Mutating a minibinder against a SUKH-3 immunity protein

The target is a SUKH-3 immunity protein from Bacillales, or possibly one domain of it.

Target sequence: MDKFSKETVRILTESGWYSGRRSDITRTSDFLQSKGYQLFPCVADVISEFGGIKYSFTRPNGDKDSFYINPEEAYGDYYEKEDFEEIEMRVNESLIAIGQARDDNMMMFMSESGKIFGEMGYYLVKFGDDIYEALDTLCLVLPGEEIE

Starting binder: MDAEELARLKKILKHFLERQIKKVKKKARKGEVSEDTAEEIIDALEDVVDDPEDSDTLTVTFDVRGHTITYEASSLEDLFELFKKISEIIRALA

A model of the two together, with the target as the first chain:
């Protein structure tokens, strides 16, 4: 059952993904719990299948871009759970950062219902209603749905 | 660019700069960057936030330790490129 376009499959495979990929999530889960989170099942699934994936590319307009899935790197030493409360209010759901996009300038979040958002400054965009749609949007360089 | 779009871009820029200031202050408190370097970066970011003269375009000047950006943004994509440039400079210094 194909959840991705052919191009997305190619990109993710070259970045280390394969169908049925599962990785040990213990370290990342412990990290998120240390930040005060209770892990969403959908986030656990994303970390297990896609954790550590990174893709660097050139956008059609010539700009360099990238995205990655790695909560520990996304939070680094700089972000805490409370830093994103305003965004949670805007989307009316709890969020956990799962990575970054826009060459590390956009935080990428997964909601408890599985939606994927990007946030950069005040700008907020939805990449998909689940990780598969979102990765297809990101890999195909499609516009997301801007959230006001 | 009409006034509504300009106001939107200024709001997005303001939030980005405020977040960068917060991150630099946190790095300085952790000793990851010197107080002098942090102060210089923060002053440069605050100069952008305190905003230039009336204009129907968004012009940004960011200058710290010989790293200079003078940038006119007329779209959201222009802002994303500006954010990337500012982040790269801060990352190189801190």
């Amino acid at each position: 059952m194909d959840k991705f376009s052919k191009e997305t499959v190619r990109i993710l495979t070259e970045s280390g993904w394969y169908s049925g990929r599962r990785s040990d999530i213990t370290r990342t889960s412990d990290f998120l719990q240390s930040k005060g989170y209770q892990l969403f099942p959908c986030v656990a699934d994303v970390i297990s299948e896609f954790g550590g994936i990174k893709y660097s590319f050139t956008r059609p307009n010539g700009d360099k871009d990238s995205f990655y899935i790695n909560p520990e790197e996304a939070y680094g030493d700089y972000y805490e759970k409370e830093d994103f409360e305003e965004i949670e209010m805007r989307v009316n759901e709890s969020l956990i950062a799962i990575g970054q996009a826009r060459d590390d300038n956009m935080m990428m979040f997964m909601s408890e219902s599985g939606k994927i958002f990007g946030e950069m400054g005040y700008y907020l965009v939805k990449f998909g209603d689940d990780i598969y749609e979102a990765l297809d949007t990101l890999c195909l360089v499609l516009p997301g749905e801007e959230i006001e | 660019m009409d006034a509504e779009e300009l106001a939107r871009l200024k709001k997005i820029l303001k939030h980005f700069l405020e977040r960068q200031i917060k991150k630099v202050k946190k790095k300085a408190r952790k000793g990851e960057v010197s107080e002098d370097t942090a102060e210089e970066i923060i002053d440069a970011l605050e100069d952008v936030v305190d905003d230039p003269e009336d204009s129907d375009t968004l012009t940004v000047t960011f200058d710290v330790r010989g790293h200079t950006i003078t940038y006119e943004a007329s779209s959201l994509e222009d802002l994303f490129e500006l954010f990337k440039k500012i982040s790269e400079i801060i990352r190189a210094l801190a």

All structures and binding outcomes here are computational predictions, and none comes from an experiment.

Q: Round 1 makes p.Lys85Arg in helix 3 of the starting binder. What happens?

A: Computed binding is essentially unchanged. Neither side chain keeps a lasting contact with the target, and the positive charge is conserved. Neighbouring binder Lys84 loses a hydrogen bond to the backbone of target Lys64, at no evident cost. The starting design remains the running best.

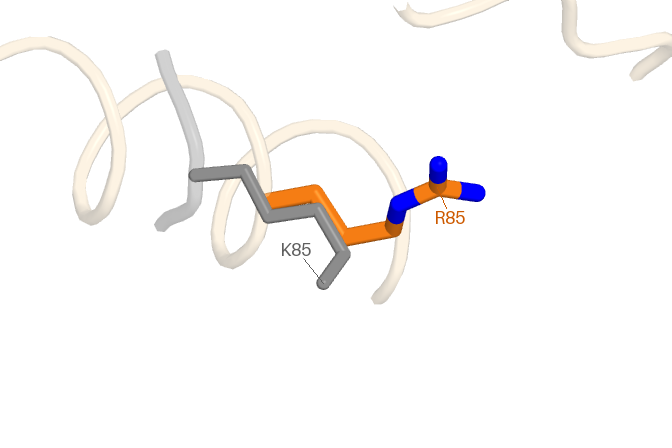
Close-up of p.Lys85Arg, with the old side chain gray and the new one orange; target residues, otherwise blue, are too distant to appear. The close-ups each come from a single predicted structure, whose polar contacts are dashed; the text follows the consensus of the predictions, so the two can differ.

Q: What does p.Phe16Val + p.Lys26Val, both in helix 1, do in round 2?

A: Predicted affinity stays about level. Phe16 only grazes target Gly121, whereas Val16 rests against target Met120. Val26 keeps the lysine's contact with target Tyr78 but gives up its salt bridge to target Glu80, and binder Ser87 loses its hydrogen bond to target Asn105. Gains and losses may cancel, and neither mutation is kept.

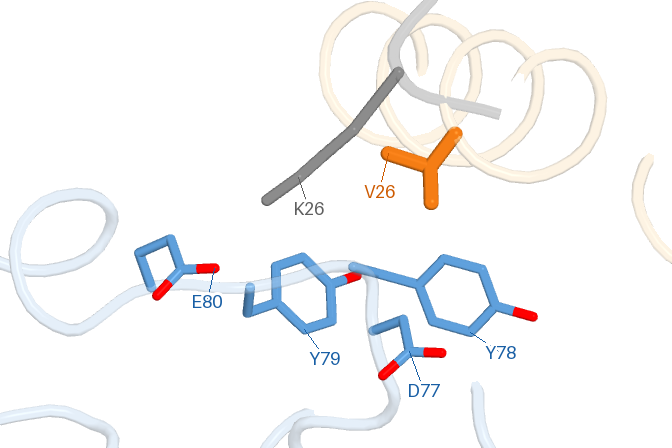
The p.Lys26Val site beside target Asp77, Tyr78, Tyr79 and Glu80.

Q: Round 3 adds a hydroxyl in helix 3 with p.Phe80Tyr. How does the design fare?

A: Computed binding goes down. Binder Phe80 lies against target Arg102, Met120 and Tyr123, and the tyrosine no longer reaches Tyr123. Its polar hydroxyl may shift the ring out of a snug, largely nonpolar fit. Phe80 stays.

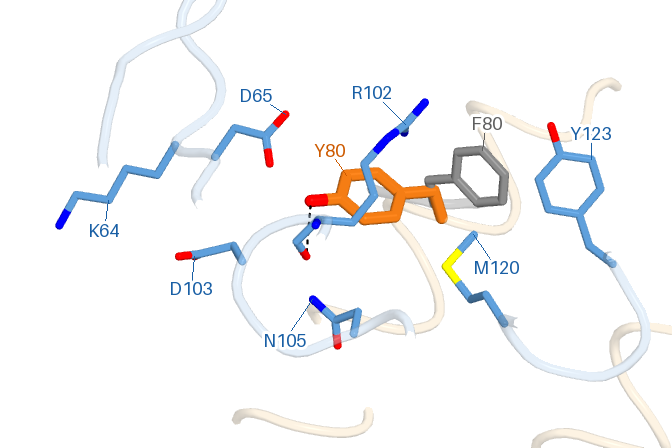
The p.Phe80Tyr site among target residues including Arg102, Met120 and Tyr123.

Q: What follows from p.Lys27Met, in helix 1, in round 4?

A: There is a predicted gain, and this becomes the running best. Both side chains lean on target Tyr78, but uncharged methionine probably makes a better partner for that ring. Elsewhere, binder Glu32 gains a hydrogen bond to the same tyrosine, and binder Ile12 settles against target Gly121.

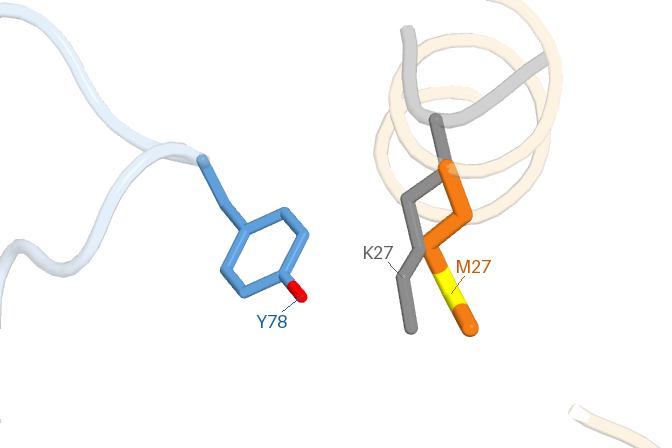
The p.Lys27Met site next to target Tyr78.

Q: Round 5 puts two acids into helix 3, p.Leu76Glu + p.Leu93Asp. What is the result?

A: Predicted affinity is far lower, and the pair is dropped. Leu76 has a hydrophobic contact with target Tyr123, whereas Glu76 brings a negative charge close to target Glu146. Binder Glu77 also loses its salt bridge to target Arg102. Position 93 has no stable target contact either way. Repulsion and lost packing are plausible causes, though this round cannot separate the mutations.

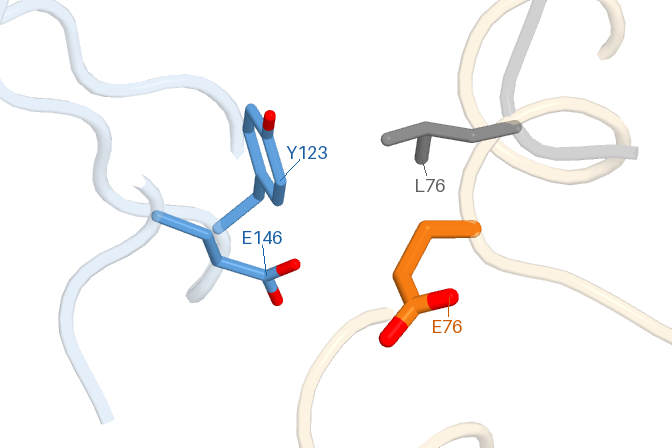
The p.Leu76Glu site with target Tyr123 and Glu146.

Q: Round 6 combines p.Lys22Met + p.Phe80Leu, in helices 1 and 3. Which way does the prediction move?

A: Computed binding goes down sharply, so neither is kept. Met22 trades the lysine's salt bridge with target Asp83 for contact with target Tyr79. Leu80 still meets target Met120 but loses target Arg102 and Tyr123. Together with round 3, this suggests that the phenyl ring fits especially well, although the lost salt bridge may also matter.

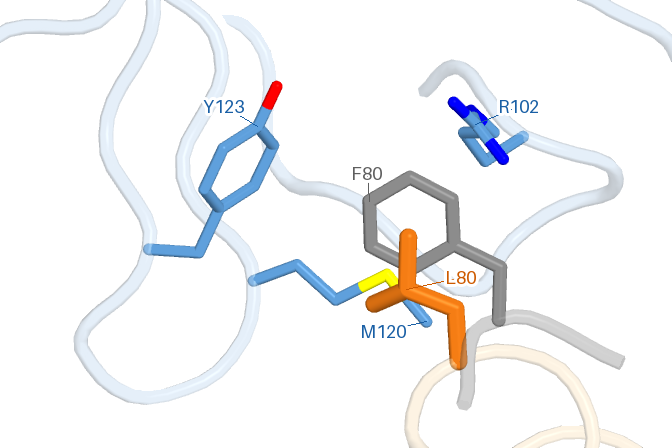
The p.Phe80Leu site with target Arg102, Met120 and Tyr123.

Q: How does helix 1 take p.Lys11Ile + p.Ile12Ala in round 7?

A: The result is a predicted loss. Ile11 still touches target Tyr122 but cannot make the lysine's hydrogen bond to it. Ile12 sits against target Gly121, while the small Ala12 only brushes that loop. A looser hold there probably outweighs a new salt bridge from binder Arg8 to target Glu148. The running best stands.

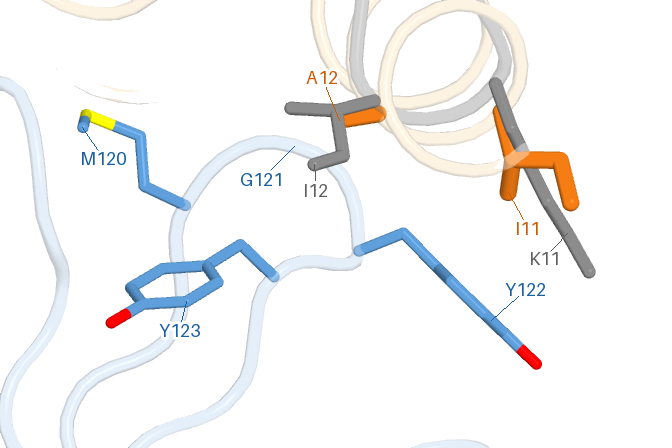
The p.Lys11Ile + p.Ile12Ala sites beside target Met120 through Tyr123.

Q: Round 8 tries p.Leu93Asp alone, near the end of helix 3. What does it do?

A: Predicted affinity is lower, and Leu93 stays. Neither residue engages the target steadily, so contacts do not explain this; aspartate may destabilize the helix. The larger drop in round 5 suggests that p.Leu76Glu does additional harm.

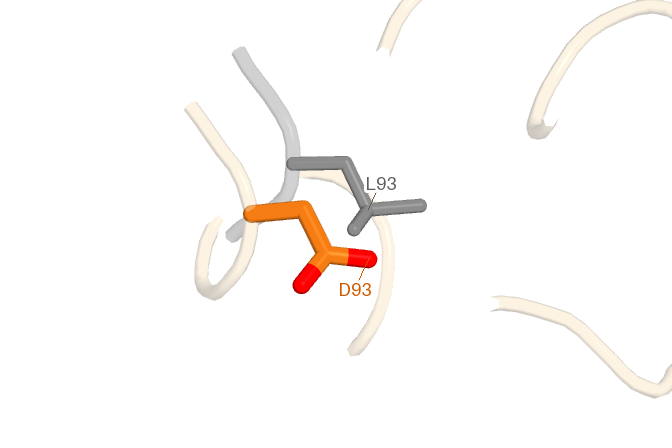
The p.Leu93Asp site, with no target residue near enough to draw.

Q: Round 9 places two tyrosines in helix 1, p.Arg8Tyr + p.Phe16Tyr. What is the outcome?

A: Computed binding goes up, and both join Met27 in the running best. Tyr8 replaces the arginine's salt bridge to target Glu146 with a hydrogen bond, and lies against both that glutamate and target Tyr122. Where Phe16 merely skims target Gly121, Tyr16 hydrogen-bonds to target Asn105. Either mutation, or both, could be responsible.

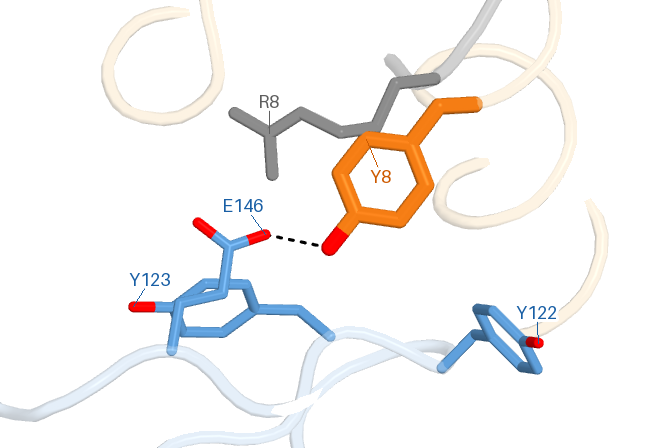
The p.Arg8Tyr site with target Tyr122, Tyr123 and Glu146.

Q: What does p.Phe83Tyr, in helix 3, bring in round 10?

A: It brings a predicted loss and is discarded. Both rings press on target Met120, so the contacts offer no clear reason. One possibility is that burying the hydroxyl costs hydrogen bonds to water.

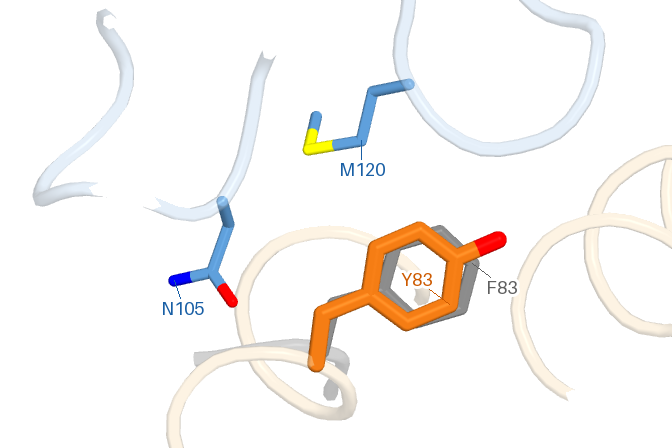
The p.Phe83Tyr site near target Asn105 and Met120.

Q: Round 11 makes p.Lys11Phe + p.Lys23His in helix 1. How does it compare with the running best?

A: Predicted affinity is much lower, and both lysines stay. Lys11 touches and hydrogen-bonds to target Tyr122, and Lys23 lies along target Tyr78. The mutant cannot be placed reliably on the target, so its contacts are unknown and neither mutation can be singled out.

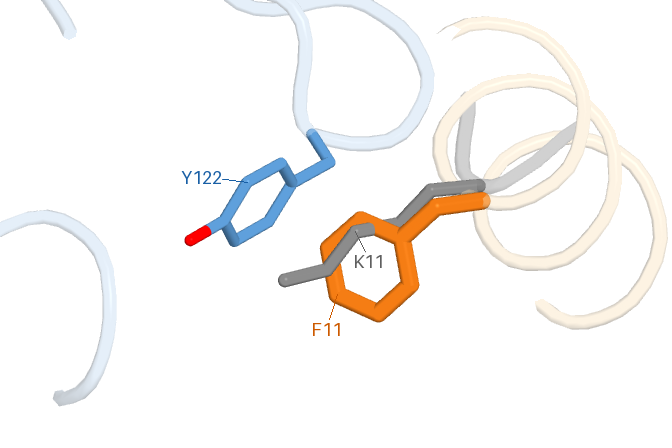
The p.Lys11Phe site with target Tyr122.

Q: In round 12, what comes of p.Lys30Phe + p.Glu77Tyr, in helices 1 and 3?

A: Computed binding goes down. Phe30 keeps the lysine's contact with target Asp77 but not its salt bridge. Binder Tyr77 exchanges the glutamate's salt bridge with target Arg102 for hydrogen bonds to target Asn61 and Asp63. These apparently do not repay the lost charge pairs, and the running best is unchanged.

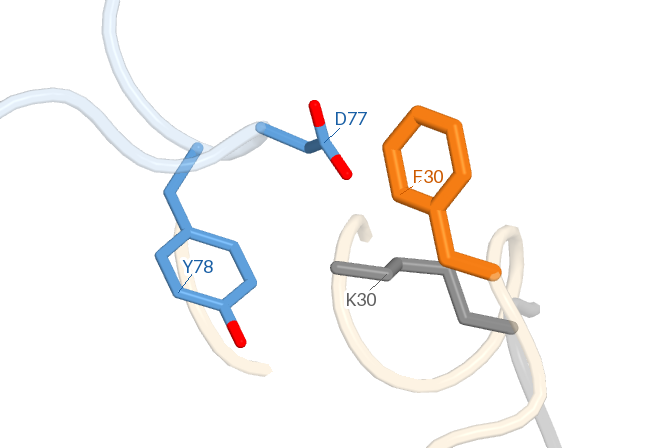
The p.Lys30Phe site beside target Asp77 and Tyr78.

Q: Round 13 pairs p.Lys30Leu + p.Glu88Arg, in helices 1 and 3. What happens?

A: A large predicted gain makes this the running best. Glu88 sits near the like charge of target Asp103, whereas Arg88 forms salt bridges to target Asp63 and Asp103 and a hydrogen bond to the backbone of target Lys64. Binder Lys84 also gains contacts with both aspartates. Leu30 touches target Asp77 without the former salt bridge, and binder Lys22 loses its bridge to target Asp83. The charge reversal offers a likely explanation, but neither mutation is tested alone.

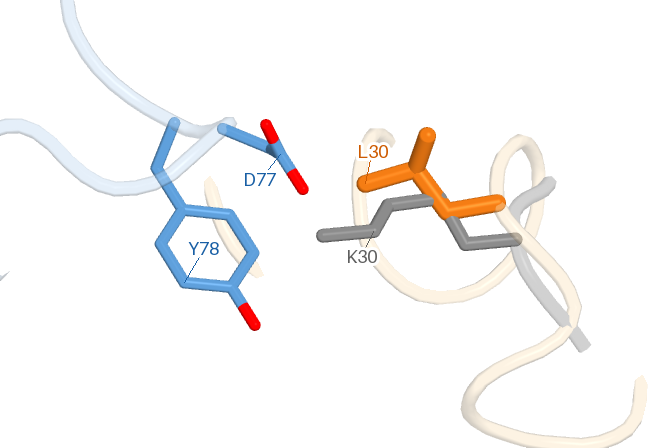
The p.Lys30Leu site beside target Asp77 and Tyr78.

Q: Round 14 restores a starting residue in helix 1 with p.Tyr16Phe. What is the effect?

A: Predicted affinity is lower, so Tyr16 stays. Without the hydroxyl, the hydrogen bond to target Asn105 disappears, and the ring only grazes that residue and target Gly121. Binder Arg88 also loses its backbone hydrogen bond, and binder Arg91 its salt bridge to target Asp103. This isolates a benefit of Tyr16 in the current design, leaving Tyr8's contribution open.

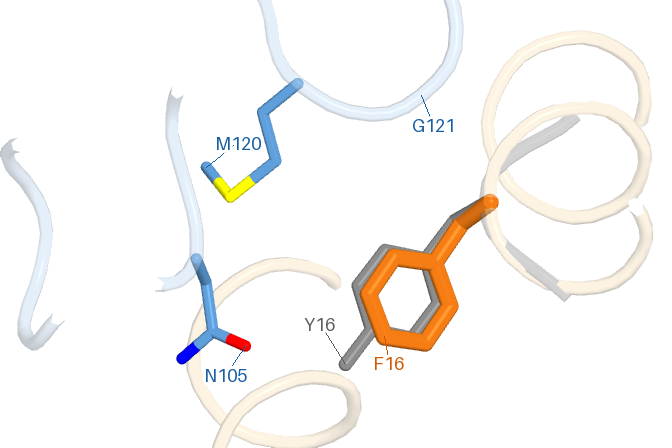
The p.Tyr16Phe site with target Asn105, Met120 and Gly121.

Q: How does p.Ile21Arg + p.Ile86Leu, in helices 1 and 3, fare in round 15?

A: The predicted loss is large, and neither is kept. Neither position holds a steady target contact before or after, yet binder Lys84 loses its salt bridge to target Asp65 and its contact with target Arg102. The effect seems indirect, perhaps through disturbed packing between the binder's helices.

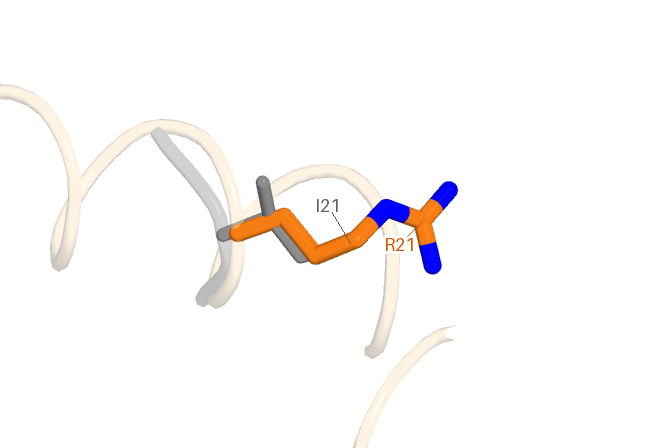
The p.Ile21Arg site, with no target residue in drawing range.

The best design overall comes from round 13 and carries p.Arg8Tyr + p.Phe16Tyr + p.Lys27Met + p.Lys30Leu + p.Glu88Arg. Its predicted affinity is far higher than the starting binder's, and its interface is modelled with confidence.

Final binder: MDAEELAYLKKILKHYLERQIKKVKKMARLGEVSEDTAEEIIDALEDVVDDPEDSDTLTVTFDVRGHTITYEASSLEDLFELFKKISRIIRALA

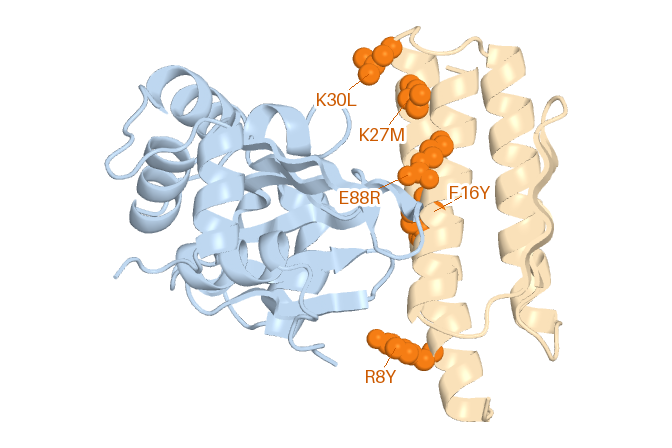
The whole final complex, with the target pale blue, the binder pale orange and the mutated side chains as orange spheres.

On binder helix 1, the predictions favor tyrosine at position 16 to reach target Asn105, and methionine at 27 against target Tyr78. Binder Tyr8, Lys11, Ile12 and His15 cover the target loop around Tyr122, while binder Arg19 pairs with target Glu119.

On helix 3, they favor nonpolar Leu76, Phe80 and Phe83 over target Met120 and Tyr123, with binder Glu77 facing target Arg102. Positive side chains at binder positions 84, 88 and 91 suit the target's acidic patch of Asp63, Asp65 and Asp103, though Arg88 is only tested alongside Leu30.

The predictions argue against hydroxyls on binder rings 80 and 83 and, less directly, against acids facing target Glu146 or Asp103 and loosening the hold of binder positions 11 and 12. They also caution against charges at hydrophobic binder positions away from the interface, such as 93 and possibly 21.